User: A cysteine on one of the target's strands stands out in this site. How does the starting binder sit around it?

The target is the 16S rRNA (guanine(966)-N(2))-methyltransferase RsmD from Atribacterota, possibly just one domain: MGYLHIVGGKLKGRKILVPSGKAVRPMQGFLRKALFEILKFELEESVVYDIFSGSGALGIEALSRGAKKVYFLEKNPRVCQVIQKNLEICSLKEHSRVLCMDFLKLKKFPSLEEKPSLTFVDPPFASNHLKTVEKLYNFRVVFEKSLIVIRFSKTKDSQSGRPPFFEIEDRREYGKNVVLIGHLKREE

The starting design is a 67-residue minibinder: MKKFEELSEKEKVKKAKNFIESNTFLAEVEGAEKAKKAYEKAKKDNAADILKAYEILVEIGKEYYEE

In silico complex, binder last:
């Protein structure tokens, strides 16, 4: 079990637990700092869905910086437990819901109290972000008004940089990391 | 691959626990009273309660999952 530090906001410097032995690498601190500077006007009072939460770093960072509530979606129950511990350590449980589920297997998105204004897509594999965006579009009644942030590793596959059903509004590159920011395409 | 009914009780309980723990969102949705009761039953941590909770939660989960 490793750890990382929250890089800004009210919880700057706080350590959170990171599950060990996973193929998923948490977004590095410098990248989180850069990303949240881009998002600084989107966070206050936001409702955030963190689709592949991992340790919860992105969602916790958002809460540290003024998000109203974060829904943490995670498939692995042991990782869900780590997220719960991190929320307890940070005293954030009142602003959080941890939803253990297999997002990519859903045929219907559950009725939750609030729809997102901001959605993080940071899956462990590049191909997962393409499938995730397609799934978000299938659930577009829920996600149509959300700003969506997609992170993936740069590859030679040209499709990775142009997810289907997605309108790119900003693109940043930090070494091999590509970050896309935008919204789902509108139906005609 | 064995069907669920063909598994030993120990294998059934393990599979049921995995499903229960992996789908906690079922207790967090609006109108989730039946699911919440099933999760309370599963907390008793015995085979009969776990298998009953699993049966209830699988049925509820059919609404949300393709399989």

Advisor: All structures and binding changes here come from computation, not experiment. The cysteine is target C100, hydrogen bonded through its backbone to binder T24 and F25. Binder E30 bonds to the backbone of target S111, while binder residues 62 to 66 follow the target's lysine-rich stretch from K105 to K108. Each step is compared with the baseline, the best design so far.

User: What happens with E28R, K62E and E66L together?

Advisor: Predicted affinity decreases sharply, and no reliable binding arrangement emerges. In the baseline, binder E28 touches target L99, binder K62 bonds to target K107, and binder E66 forms a salt bridge with target K135. Leucine cannot keep that charge pair, but the combination does not reveal which replacement is responsible.

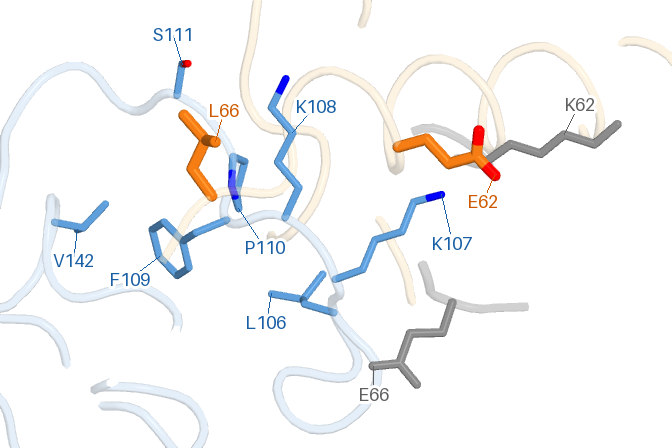
Binder E66L and K62E, overlaid on the earlier design's pose near target K107 and K108, with old side chains gray, new ones orange and target residues blue. Each close-up shows one of several predicted models, with close polar atoms joined by dashes; the text follows the consensus of the predictions, so the two can differ.

User: And E28R alone, in helix 2?

Advisor: It is predicted to be neutral, so the baseline stays. The arginine still lies against target L99 and adds packing and a backbone hydrogen bond with target R97. This position apparently tolerates a charge reversal.

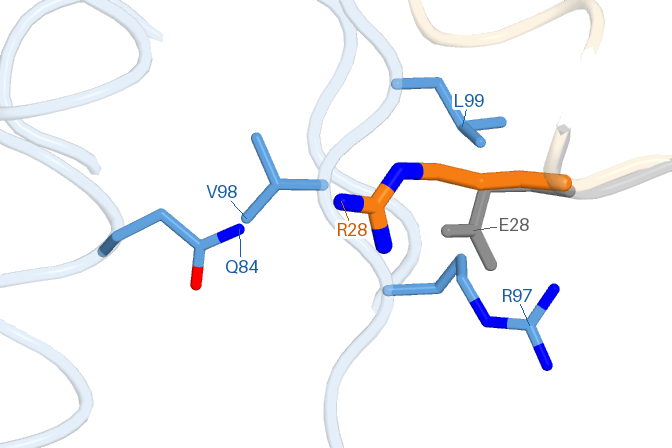
Binder E28R beside target R97, V98 and L99.

User: What about F25P, E63K and Y64L?

Advisor: The set is expected to reduce affinity greatly, leaving no dependable pose. Binder F25 and Y64 both rest on target P110 in the baseline, and binder E63 pairs with target K108. The replacements remove both aromatic rings, put lysine opposite lysine, and introduce a proline, which lacks a backbone NH. Any of these could contribute.

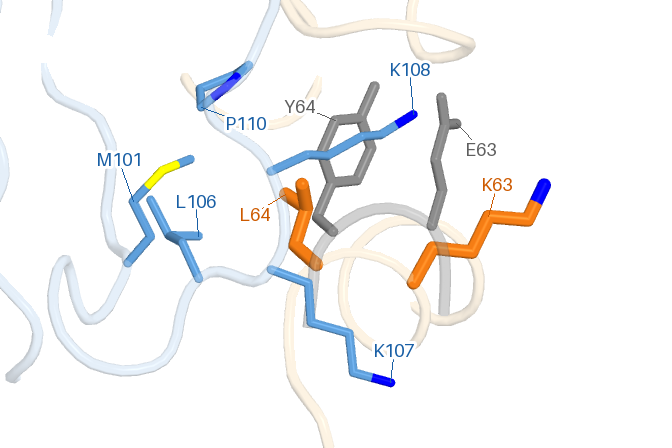
Binder Y64L and E63K near target K107, K108 and P110.

User: How does E28D fare?

Advisor: Predicted affinity is about unchanged, and the baseline is kept. Aspartate is shorter than glutamate but still reaches target L99, so the extra length seems unnecessary.

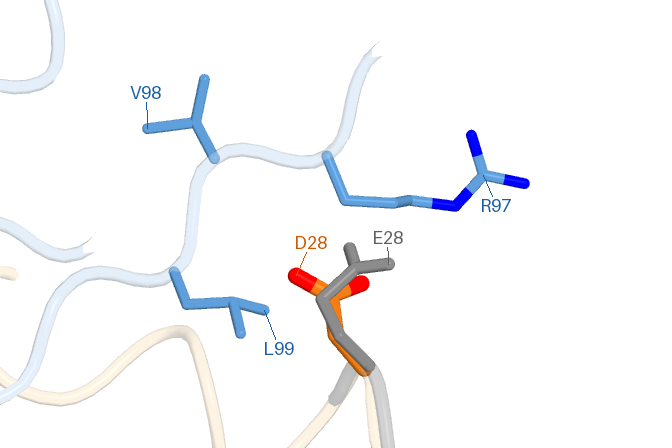
Binder E28D beside target R97 and L99.

User: What does F25D do in the same helix?

Advisor: It is predicted to be strongly deleterious, and the binder has no trustworthy placement. The original phenylalanine covers target L99, C100, M101 and P110, a largely nonpolar patch. A small, charged side chain would probably cover it poorly and be costly to strip of water.

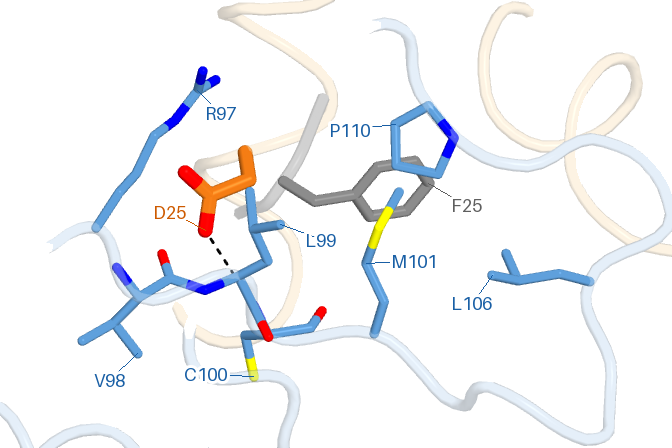
Binder F25D with target L99, C100, M101 and P110.

User: How about N23H, in the loop before helix 2?

Advisor: Predicted affinity decreases. The asparagine grazes target C100 and M101, while histidine only brushes C100. Binder S22 gains contact with target P77, and binder E30 with target L112, so the contacts do not readily explain the decline.

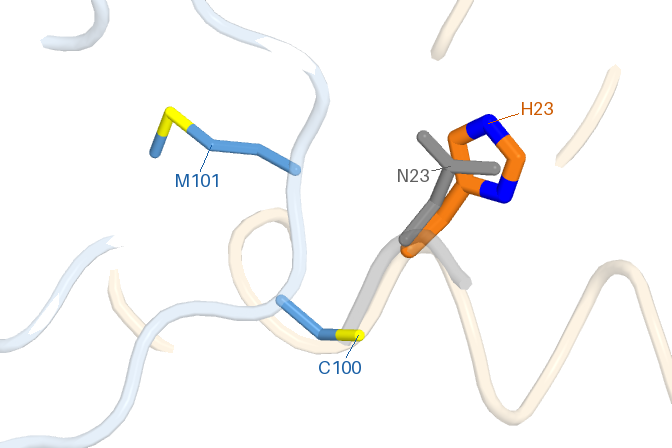
Binder N23H near target C100 and M101.

User: What is the effect of K62E by itself, in helix 4?

Advisor: This replacement is predicted to be neutral and is not kept. The hydrogen bond to target K107 survives, as suits a bond made through the binder's backbone, and binder E28 now touches target R97. Like E28R, K62E alone does not reproduce the first step's loss.

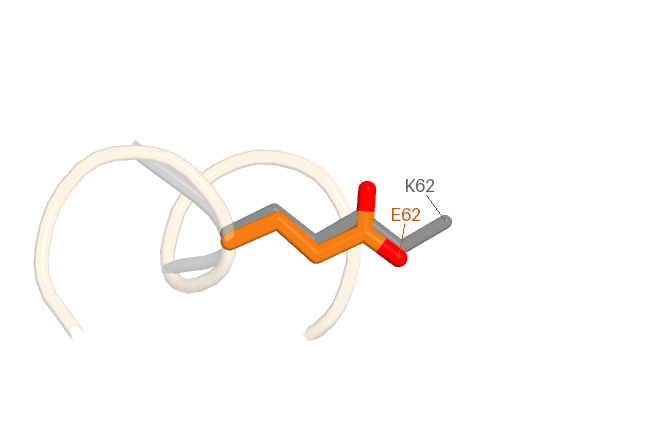
Binder K62E, with no target residue close enough to draw.

User: What happens with F25L?

Advisor: It is expected to reduce affinity substantially, and no convincing pose is found. Leucine is nonpolar, yet it does not stand in for phenylalanine against target L99, C100, M101 and P110. Taken with F25D, this suggests that the patch needs the ring's size and flat shape as well as its hydrophobicity.

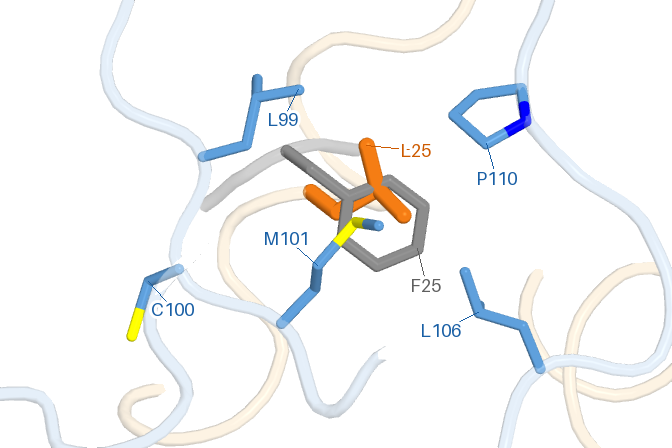
Binder F25L with target L99, C100, M101 and P110.

User: And E28D, K62E and Y64F in combination?

Advisor: Predicted affinity decreases steeply. Binder D28 gains a salt bridge with target R97, and binder E62 keeps its bond to target K107. Binder F64 retains tyrosine's backbone bonds to target K107 and K108 and its packing on K108 and P110. However, binder T24 loses its packing and one kind of hydrogen bond with target C100.

E28D and K62E are each predicted to be neutral alone, which casts suspicion on the missing tyrosine hydroxyl. But Y64F is not isolated, and the combination itself could be the cause.

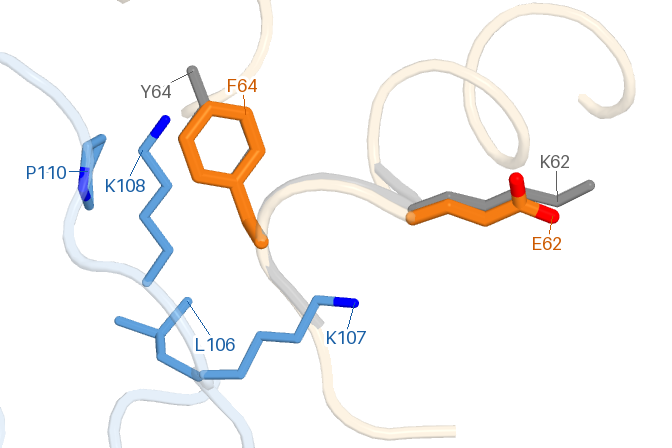
Binder Y64F and K62E near target K107, K108 and P110.

User: What does Y64H do on its own?

Advisor: It is predicted to be deleterious. Histidine keeps the backbone bonds and the contact with target P110, but no longer lies against target K108. Neighboring binder E63 also loses its packing and salt bridge with that lysine. Tyrosine's larger ring may help hold K108 where the glutamate can meet it.

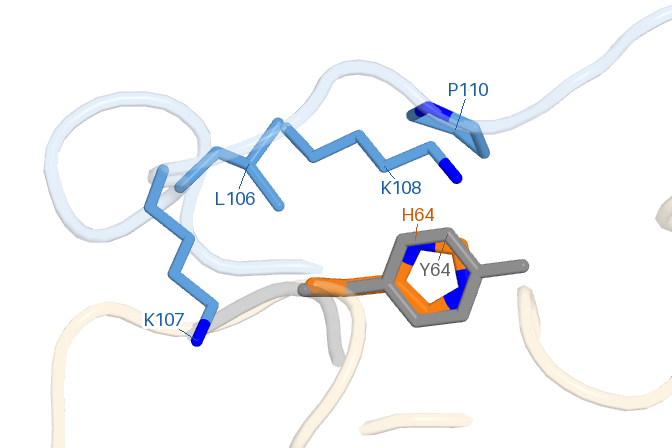
Binder Y64H beside target K107, K108 and P110.

User: How does S22T, in helix 1, turn out?

Advisor: It is expected to reduce affinity. Serine lightly touches target K75, P77, C100 and M101, whereas threonine settles against P77. The added methyl group may fit awkwardly, or its branching may disturb the end of the helix, though the contacts establish neither.

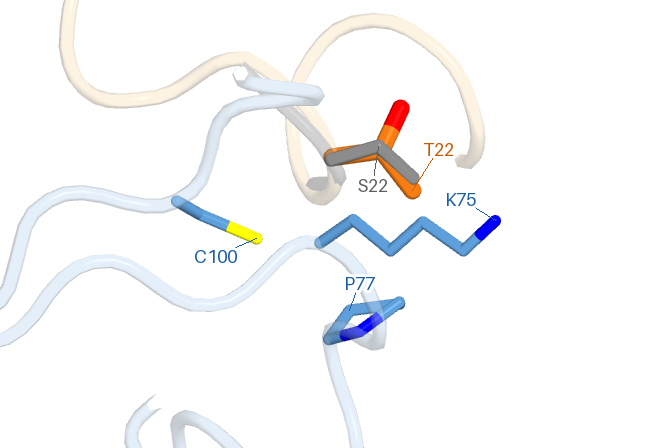
Binder S22T near target K75, P77 and C100.

User: And its neighbor, with E21A?

Advisor: Predicted affinity holds roughly steady, so the baseline remains. Alanine touches target P77 just as glutamate does, suggesting that this contact needs neither a charge nor a long side chain.

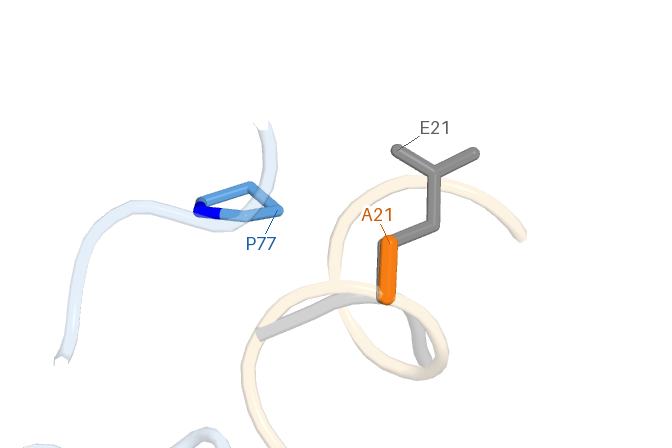
Binder E21A beside target P77.

User: What comes of E21F, F25I and E63M?

Advisor: Together they are predicted to be highly deleterious, with no credible pose. They add bulk where the baseline meets target P77, remove the ring over target L99 and M101, and take away the charge facing target K108. The result fits the sensitivity of binder position 25, but cannot be assigned to F25I alone.

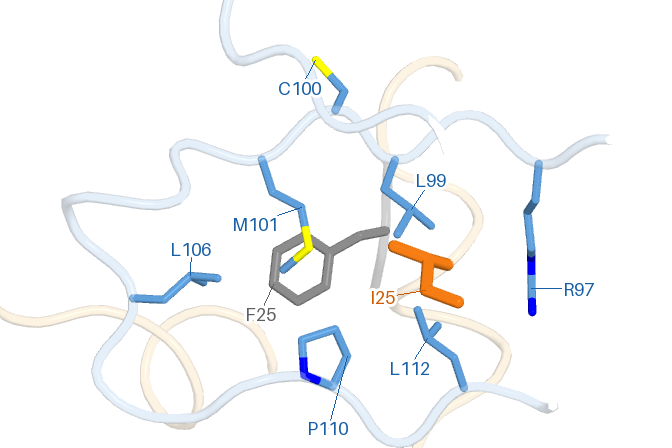
Binder F25I with target L99, C100, M101 and P110.

User: What about K10E in helix 1, with A47P and G61A in helix 4?

Advisor: Predicted affinity increases, and all three replacements enter the baseline. None of these positions has a lasting target contact before or after, so any explanation is indirect. Alanine favors helices more than glycine, proline can suit a helix's start, and glutamate makes the binder more negative opposite a lysine-rich site. Their separate contributions are unknown.

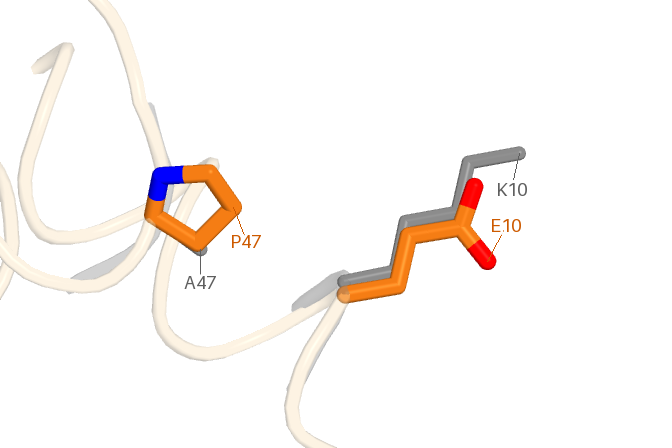
Binder K10E and A47P, with no target residue close enough to draw.

User: How does V29M fare, in the loop after helix 2?

Advisor: It is expected to enhance affinity and joins the baseline. Methionine rests on target P110, as valine does, but the surrounding contacts shift. Binder E30 trades packing against target S111 for an additional hydrogen bond to it, and reaches target E113. Binder Y64 gains contact with target F109. The loop may be settling into a better position.

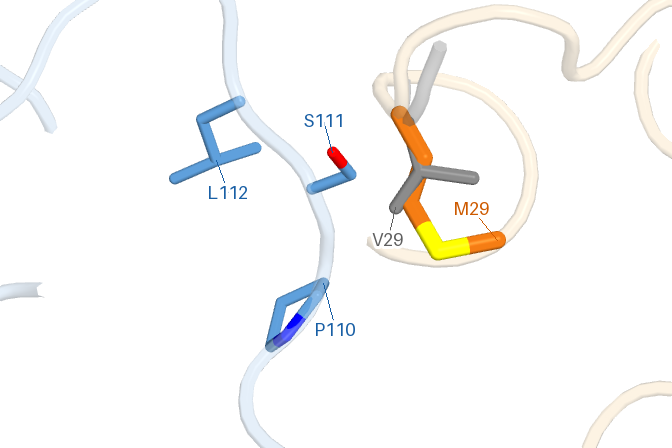
Binder V29M beside target P110, S111 and L112.

User: What if that position then changes by M29A?

Advisor: The change is predicted to be neutral, so methionine stays. Alanine only skims target P110, S111 and L112. Binder F25 gains contact with target L106, while binder E21 loses target P77. Since alanine does about as well, the previous gain may owe more to removing valine's branched side chain than to adding methionine's bulk.

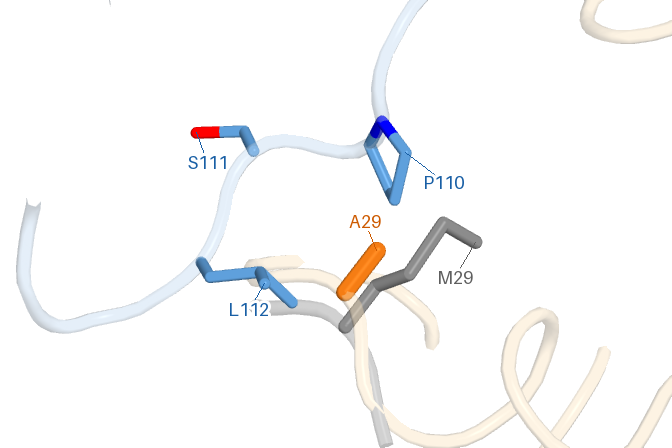
Binder M29A beside target P110, S111 and L112.

User: What does E9Y do in helix 1?

Advisor: Predicted affinity barely moves, and the replacement is not adopted. Neither side chain has a steady target contact, so the ring finds no partner. Binder E21 loses touch with target P77, apparently at little cost.

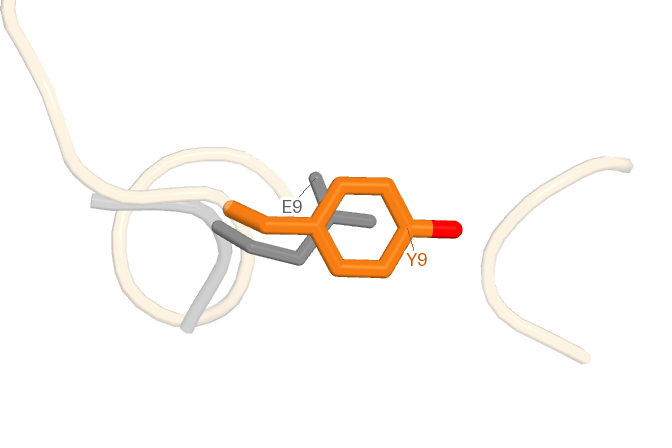
Binder E9Y, with no target residue close enough to draw.

User: And K15R, further along that helix?

Advisor: It is predicted to be neutral, leaving the baseline as it is. Arginine preserves the positive charge and, like lysine, makes no persistent contact with the target. The contact between binder E21 and target P77 again drops out.

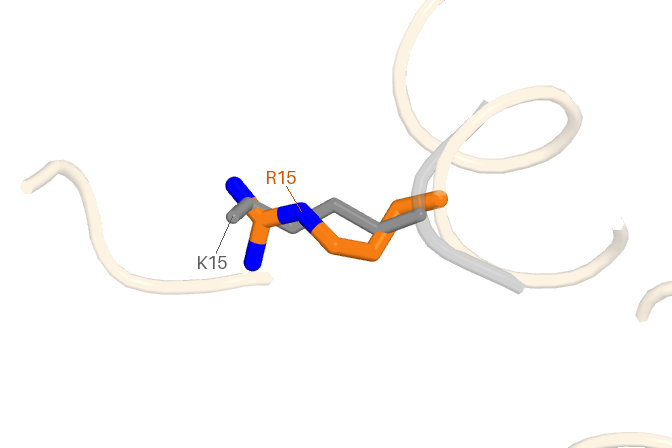
Binder K15R, with no target residue close enough to draw.

User: Which design is best overall?

Advisor: The one carrying K10E, V29M, A47P and G61A. Its predicted affinity increases greatly over the start, and its interface is modelled with confidence.

Its sequence is: MKKFEELSEEEKVKKAKNFIESNTFLAEMEGAEKAKKAYEKAKKDNPADILKAYEILVEIAKEYYEE

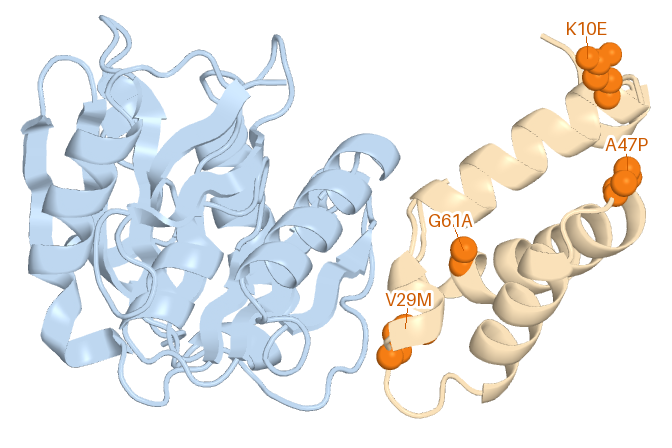
The whole final complex, with the target pale blue, the binder pale orange and side chains that differ from the start as orange spheres.

User: What does this target want from a binder?

Advisor: The predictions favor phenylalanine at binder position 25, covering target L99, C100, M101 and P110, with binder T24 hydrogen bonded to C100 beside it. They also favor tyrosine at binder position 64, against target K108, F109 and P110. In the final model, binder E63 and E66 pair with target K108 and K135, binder Y65 meets target D102, and binder E30 bonds to target S111, though none of these binder residues is replaced on its own.

At binder position 29, methionine is favored over valine, and alanine does about as well as methionine. Binder positions 21, 28 and 62 tolerate the single replacements tried, while E10, P47 and A61 are favored as a group despite having no steady target contact.

The predictions argue against leucine or aspartate at binder position 25, histidine at 64, and the larger side chains tried at 22 and 23. They also caution against combining Y64F with E28D and K62E, even though that adds a salt bridge.